Scientist: The target is a muconolactone isomerase domain-containing protein from Portibacter.

Target sequence: MEDNRQYMVEFDVYYQIDGEFESKIPSQRDAISRLFAQGKLLSYSLSKERTKLWGVFLVSSESELIQLIEKLPLTRFMDYDYNELLFHNGLSLIPTMSLN

Starting binder: GSKEFKFKIRLPEKEKNGKTAKILKILGEVLQSMAPNVDEFESEEEKEKMFEKILKKALKVLKEKGINLSEKEREEVKEKLATLFRSFIAAAEI

Folding the sequences together gives this model.
């Protein structure tokens, strides 16, 4: 299936008093890196107060979106909602100049 | 609209309405009020100084609200706040 559906996902982060959140951060970073490498994640942002996390996902279906979110190690400490996007534009840092 | 509290801590169900719940809400409020300054400190010594400021403020607010702590409870507050502080700092790496 082609990946042509974009979703903005908003997570609300809940901190724990037992340290389990902190212990899963390395596996979360690994999972996020894999999503970027697969082209499934286009952006990933954390609010300054570290209570809101946003991701723009590129997937083939809503079902795939949910599967990817639920596989993230830290989702169990979060509530989330999502909206399908009409478009998502970002700043390109890759030079477009041709050297013919 | 009105916003209650941005820094979120998940409480065990048995503690939602007790003294511990009141303490944790105050710890979260104090941590959030001082959190914007955490990114200005990059050494372990500076982070420890910031934690001590946060702890001192939290204990002061607890006393002002009439919440008296035993010596044991004071150590528990320090440990809980330290966990929240570490998690807040570490969250920058998610």
């Amino acid at each position: 299936m082609e990946d042509n559906r974009q979703y903005m996902v908003e997570f609300d982060v809940y901190y724990q008093i037992d340290g389990e959140f902190e212990s899963k951060i390395p596996s979360q970073r690994d999972a996020i890196s894999r999503l970027f490498a697969q082209g499934k994640l286009l952006s990933y942002s954390l609010s300054k107060e570290r209570t809101k996390l946003w991701g723009v996902f590129l997937v083939s279906s809503e079902s795939e979106l949910i599967q990817l979110i639920e596989k993230l190690p830290l989702t169990r400490f979060m509530d989330y909602d999502y909206n399908e996007l009409l478009f998502h534009n970002g700043l390109s840092l890759i030079p477009t100049m041709s050297l013919n | 609209g009105s916003k209650e509290f941005k820094f979120k801590i998940r409480l065990p169900e048995k503690e939602k309405n007790g003294k511990t719940a009141k303490i944790l809400k105050i710890l979260g409020e104090v941590l959030q009020s001082m959190a914007p300054n955490v990114d200005e400190f990059e050494s372990e010594e500076e982070k420890e100084k910031m934690f001590e400021k946060i702890l001192k403020k939290a204990l002061k607010v607890l006393k002002e609200k009439g919440i008296n702590l035993s010596e044991k409870e004071r150590e528990e507050v320090k440990e809980k706040l330290a966990t929240l502080f570490r998690s807040f700092i570490a969250a920058a790496e998610i």

Colleague: All the structures and effects we discuss are predictions, and none rests on a measurement.

Scientist: Does the binder variant with Lys6 to Asn and Ser87 to Ala weaken or strengthen the association?

Colleague: It is predicted to weaken it. Lys6, in a loop, only grazes the target's Glu49 and Thr51, while Ser87, in helix 3, rests against the target's Tyr15. The variant has no reliable modelled placement, so neither mutation can be singled out. The starting design remains the parent sequence.

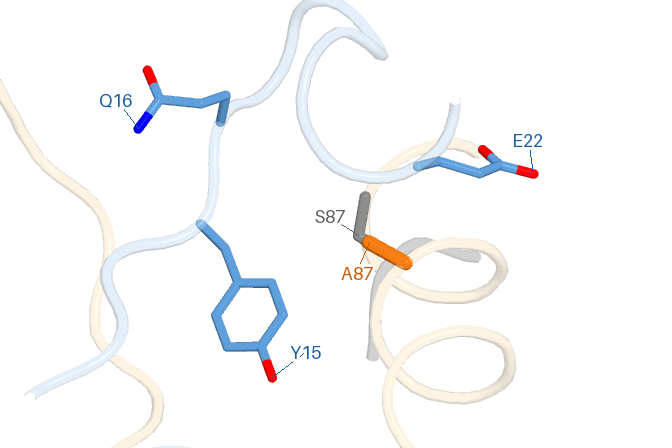
Ser87 to Ala near the target's Tyr15, Gln16 and Glu22, with the old side chain gray, the new one orange and target residues blue. These views use one predicted model apiece and draw its polar contacts as dashes; the text goes by what most predictions agree on, which may be fewer bonds.

Scientist: Describe the consequence of Leu84 to Asn, in helix 3 or two.

Colleague: Steep decline, in predicted binding. Leu84 lies against the target's Ile17, and with Asn the binder cannot be positioned with confidence. A polar amide is probably a poor partner for that hydrocarbon side chain. Leu stays.

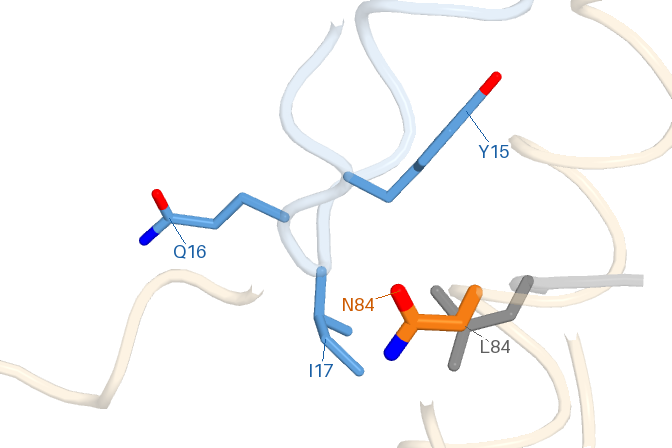
Leu84 to Asn, with the target's Tyr15, Gln16 and Ile17.

Scientist: Gain, loss or no change from Phe88 to Asp, one turn further along?

Colleague: A predicted loss, so Phe stays. Its ring lies against the target's Glu49 and Arg50, and its backbone hydrogen-bonds to Arg50. Asp might seem a natural partner for arginine, but the variant's binding geometry is uncertain. Losing the broad ring and bringing a negative charge near Glu49 could both hurt.

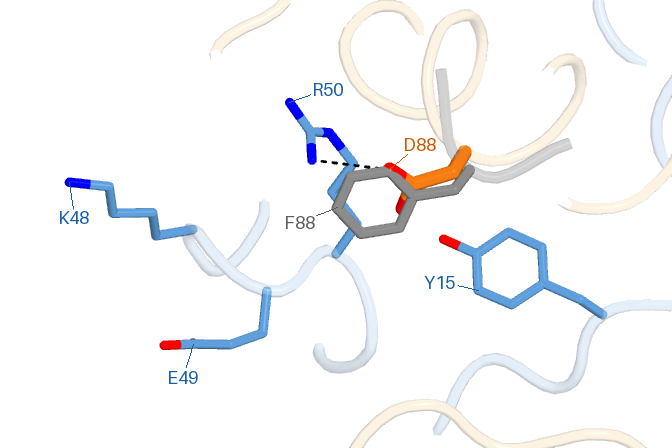
Phe88 to Asp, with the target's Tyr15, Lys48, Glu49 and Arg50.

Scientist: Assume Ala91 to Ile is introduced, also in helix 3. Is binding predicted to drop?

Colleague: No, it's predicted to rise. Ala touches the target's Tyr15, Phe21 and Arg50, and Ile also reaches Val13, Ile25 and Leu46. The larger side chain seems to fill a mostly hydrophobic pocket, although the salt bridge from binder Asp39 to target Lys48 disappears. This variant becomes the parent sequence.

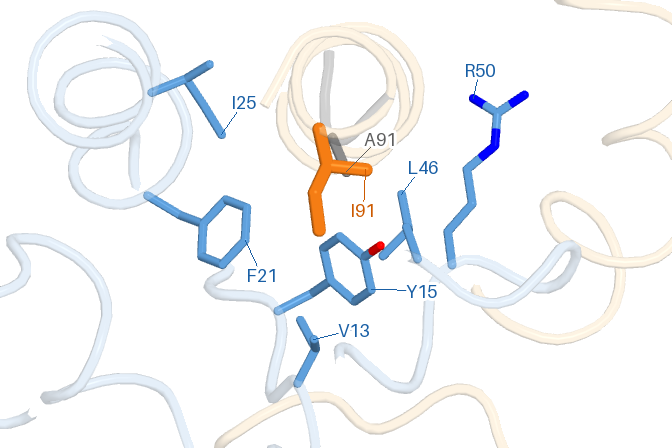
Ala91 to Ile, with the target's Val13, Tyr15, Phe21, Ile25, Leu46 and Arg50.

Scientist: I'm tempted to drop Lys8 to Tyr from the panel. Would that mean missing a better binder?

Colleague: No, it's expected to bind about the same. Either residue in this loop leans on the target's Tyr14 and forms a backbone-to-backbone hydrogen bond with Tyr15. That bond needs no particular side chain, which may explain the tolerance. Lys stays.

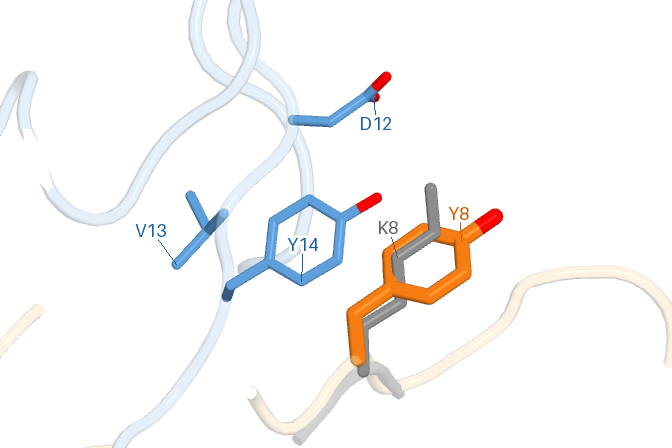
Lys8 to Tyr, with the target's Asp12, Val13 and Tyr14.

Scientist: Does Lys8 to Val with Phe88 to Tyr weaken or strengthen the association?

Colleague: Neither, by prediction. Val8 keeps the contacts with the target's Tyr14 and Tyr15, though binder Arg10 loses its backbone bond to Tyr15. Tyr88 meets the target's Arg50 just as Phe does, consistent with a ring suiting that site. Neither mutation is carried forward.

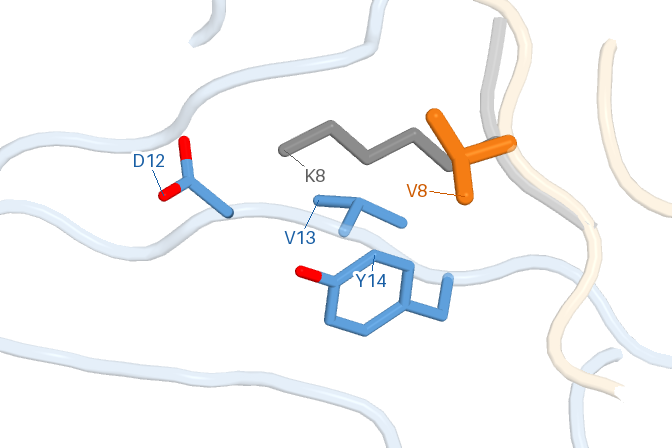
Lys8 to Val, with the target's Asp12, Val13 and Tyr14.

Scientist: What is the binding consequence of Ser87 to Lys?

Colleague: None, as modelled. Lys extends beyond the target's Tyr15 to Gln16, Ile17 and Phe21, hydrogen-bonds to the backbone of Gln16 and Gly19, and forms a salt bridge with Glu22. But binder Arg86 loses its own bridge to Glu22, so the exchange may cancel out. Ser stays.

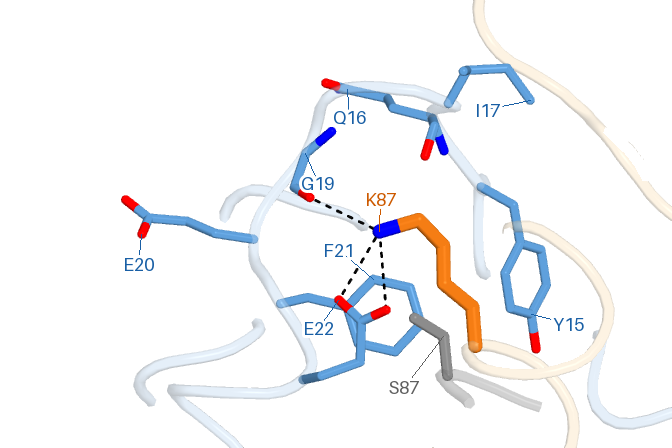
Ser87 to Lys, with the target's Tyr15, Gln16, Ile17, Gly19, Phe21 and Glu22.

Scientist: Gain, loss or no change from Ile91 to Arg?

Colleague: No predicted change. Arg gives up the target's Ile25 and Leu46 but still touches Val13, Tyr15, Phe21 and Arg50, and adds hydrogen bonds to the backbone of Val13, Tyr14 and Arg50. Those bonds may offset the lost hydrophobic contact, so the pocket seems to reward reach in more than one chemistry. Ile stays.

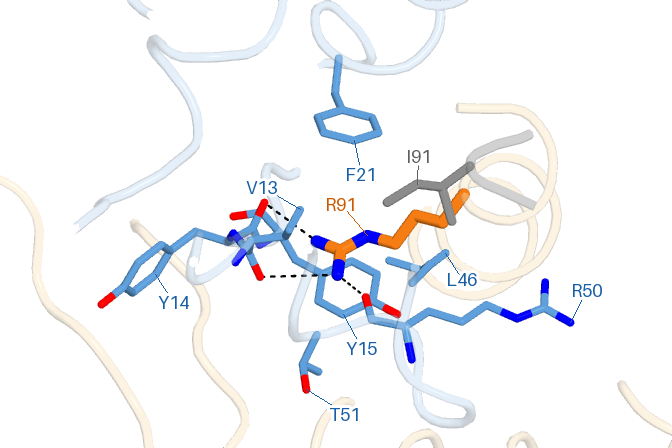
Ile91 to Arg, with the target's Val13, Tyr14, Tyr15, Phe21, Leu46 and Arg50.

Scientist: Assume Phe7 to Leu, in the N-terminal loop. Is binding predicted to drop?

Colleague: No, it's predicted to rise. Both side chains sit against the target's Tyr15, but nearby binder Phe5 gains contact with the target's Ser47 and Lys52, plus a backbone hydrogen bond to Thr51. Perhaps the smaller Leu lets the loop settle closer. Leu7 joins Ile91 in the parent sequence.

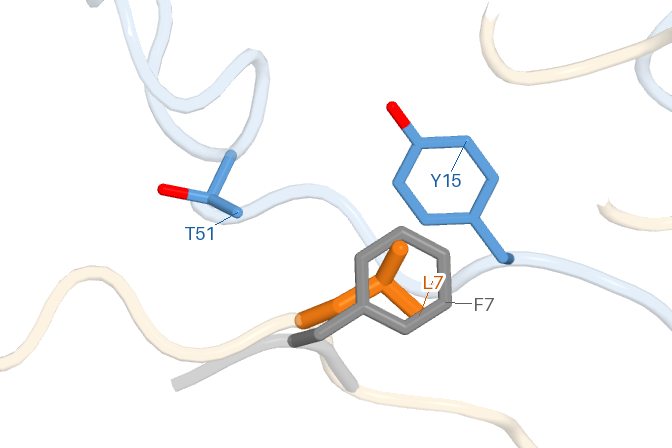
Phe7 to Leu, with the target's Tyr15 and Thr51.

Scientist: Would leaving out Glu93 to His, at the end of helix 3, mean missing a better binder?

Colleague: No, predicted binding is about the same. Both residues hydrogen-bond to the target's Arg29 through their backbone, so the negative charge appears dispensable. The parent sequence keeps Glu.

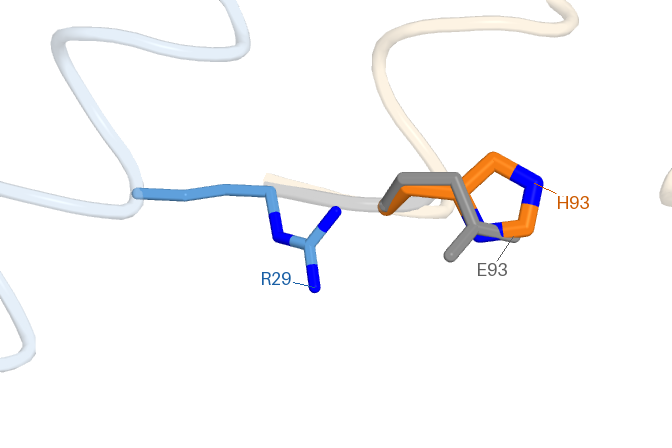
Glu93 to His, with the target's Arg29.

Scientist: Does Thr83 to Ser, in the same helix, weaken or strengthen the association?

Colleague: It's predicted to do neither. Thr touches the target's Ile17 and Asp18. Ser gives up Asp18, stays against Ile17 and hydrogen-bonds to its backbone, while binder Phe5 loses some contacts. It looks like an even trade, and Thr stays.

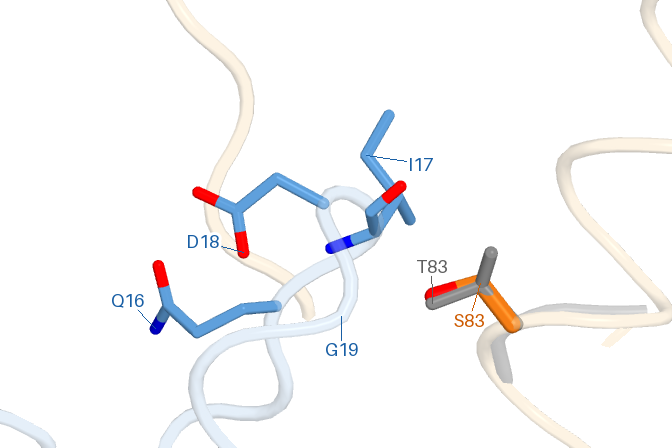
Thr83 to Ser, with the target's Gln16, Ile17, Asp18 and Gly19.

Scientist: A verdict on the effect of Ser2 to Thr?

Colleague: None, by prediction. Neither residue at this loop position makes lasting contact with the target. Binder Phe5 loses its hold on the target's Thr51 and Trp54 at no evident cost. Ser stays.

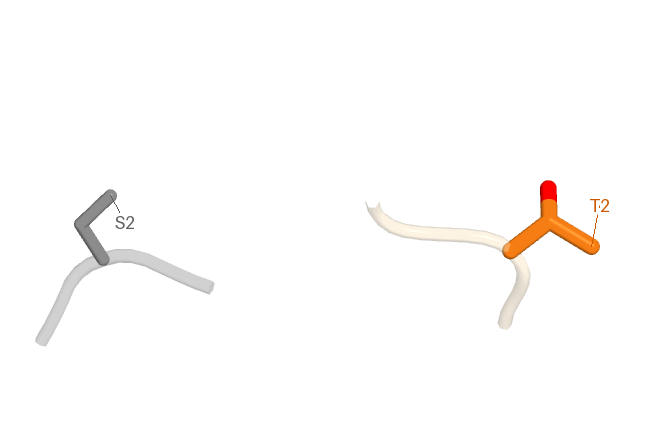
Ser2 to Thr, with the old binder laid onto the new pose and no target residue close enough to draw.

Scientist: Gain, loss or no change from Asn37 to Asp?

Colleague: No change is predicted. Neither residue in this loop engages the target consistently, so the new charge apparently finds no partner. Asn stays.

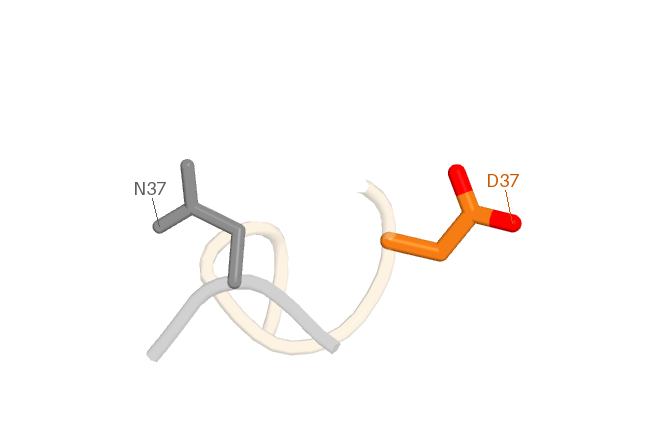
Asn37 to Asp, with the old binder overlaid on the new pose and no target residue near enough to show.

Scientist: Assume Ile94 to Ala, at the C-terminus. Is binding predicted to drop?

Colleague: No, it's predicted to stay level. Ile touches the target's Ile25, Gln28, Tyr44, Leu53 and Leu74, and Ala retains only Ile25. Binder Pro12 gains contact with the target's Ile17, but the contacts don't really explain why so much can go. The parent sequence keeps Ile.

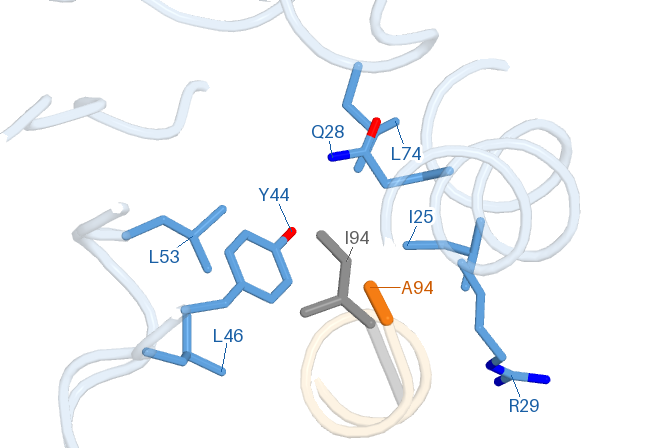
Ile94 to Ala, with the target's Ile25, Gln28, Arg29, Tyr44, Leu46, Leu53 and Leu74.

Scientist: I'm tempted to drop Leu84 to Thr with Ala92 to Glu, both in helix 3. Would I miss a better binder?

Colleague: No, drop it; predicted binding falls sharply. Leu84 only brushes the target's Tyr15, Gln16 and Ile17 in this parent sequence, and Thr hydrogen-bonds to the backbone of Gln16. Ala92 skims the target's Leu46 and Arg50, and Glu forms a salt bridge with Arg50. Despite those bonds, the variant does poorly, and binder Phe5 loses contacts. The mutations can't be separated, but the Asn result makes a polar residue at 84 a suspect.

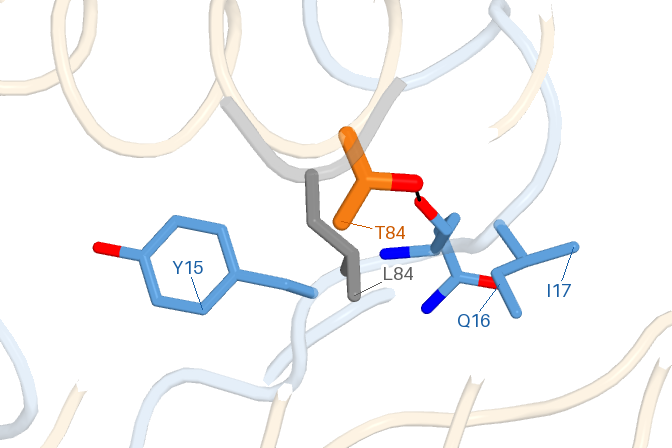
Leu84 to Thr, with the target's Tyr15, Gln16 and Ile17.

Scientist: Does Lys6 to Tyr with Leu24 to His weaken or strengthen the association?

Colleague: It's predicted to weaken it, so neither is kept. Position 6 hardly meets the target's Thr51 with either residue. Leu24, in helix 1, rests against the target's Ile17, whereas the more polar His makes only glancing contact. Poorer cover for Ile17 is a plausible cause, though Tyr6 could contribute.

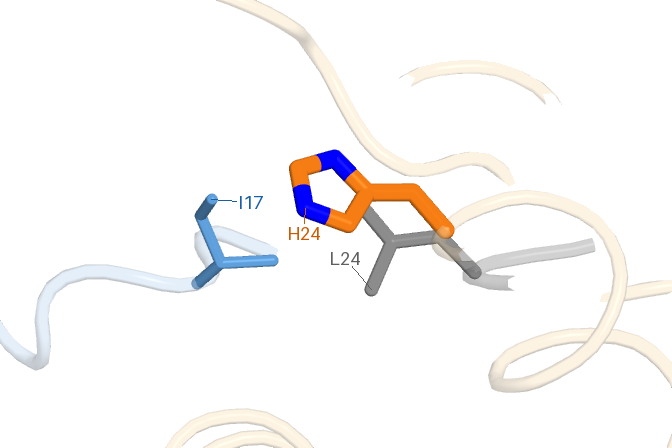
Leu24 to His, with the target's Ile17.

Scientist: Describe the consequence of Leu11 to Pro with Pro36 to Ile, both in loops.

Colleague: Improvement, in predicted binding. Leu11 has no lasting target contact, while Pro11 grazes the target's Ile17 and neighboring binder Pro12 settles against it. Ile36 keeps the backbone hydrogen bond to the target's Arg50 and adds contact with Lys48 and Glu49. Binder Asn37 now hydrogen-bonds to Lys48, and the backbone of binder Val38 to Arg50. Both loops seem better seated, though neither mutation can take the credit alone. Both enter the parent sequence.

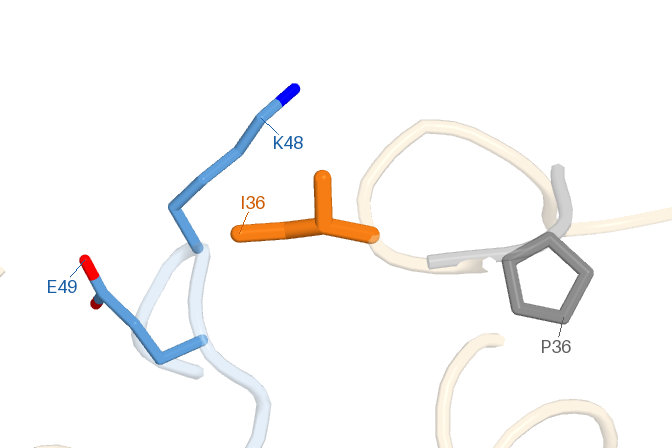
Pro36 to Ile, with the target's Lys48 and Glu49 and the old binder laid onto the new pose.

Scientist: Which design comes out best overall?

Colleague: That one, carrying Phe7 to Leu, Leu11 to Pro, Pro36 to Ile and Ala91 to Ile. It is predicted to bind far better than the starting design, with a confidently modelled interface.

Final binder: GSKEFKLKIRPPEKEKNGKTAKILKILGEVLQSMAINVDEFESEEEKEKMFEKILKKALKVLKEKGINLSEKEREEVKEKLATLFRSFIAIAEI

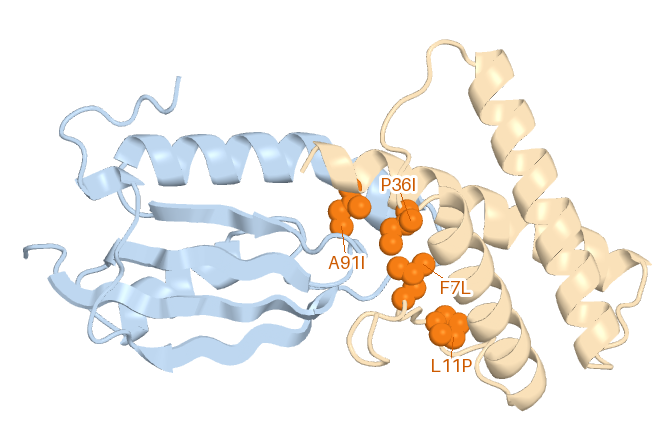
The final complex, with the target pale blue, the binder pale orange and side chains that differ from the start as orange spheres.

Scientist: What does this target want from a binder?

Colleague: The predictions favor a long or bulky side chain at binder position 91, either Ile or Arg, reaching the target's Val13 and Phe21. They favor an aromatic ring at 88 against the target's Arg50, and Leu at 84 and probably 24 around its Ile17.

In the binder's loops, they favor Leu over Phe at 7 beside the target's Tyr15, backbone pairing with that residue at 8, and Pro11 together with Ile36, the latter against the target's Lys48 and Glu49. Positions 2, 8, 37, 83, 93 and 94 tolerate the replacements tried.

The predictions argue against Asp at 88 and small polar residues at 84. They also discourage trusting a new salt bridge on its own, since neither Lys87 nor the variant containing Glu92 improves modelled binding.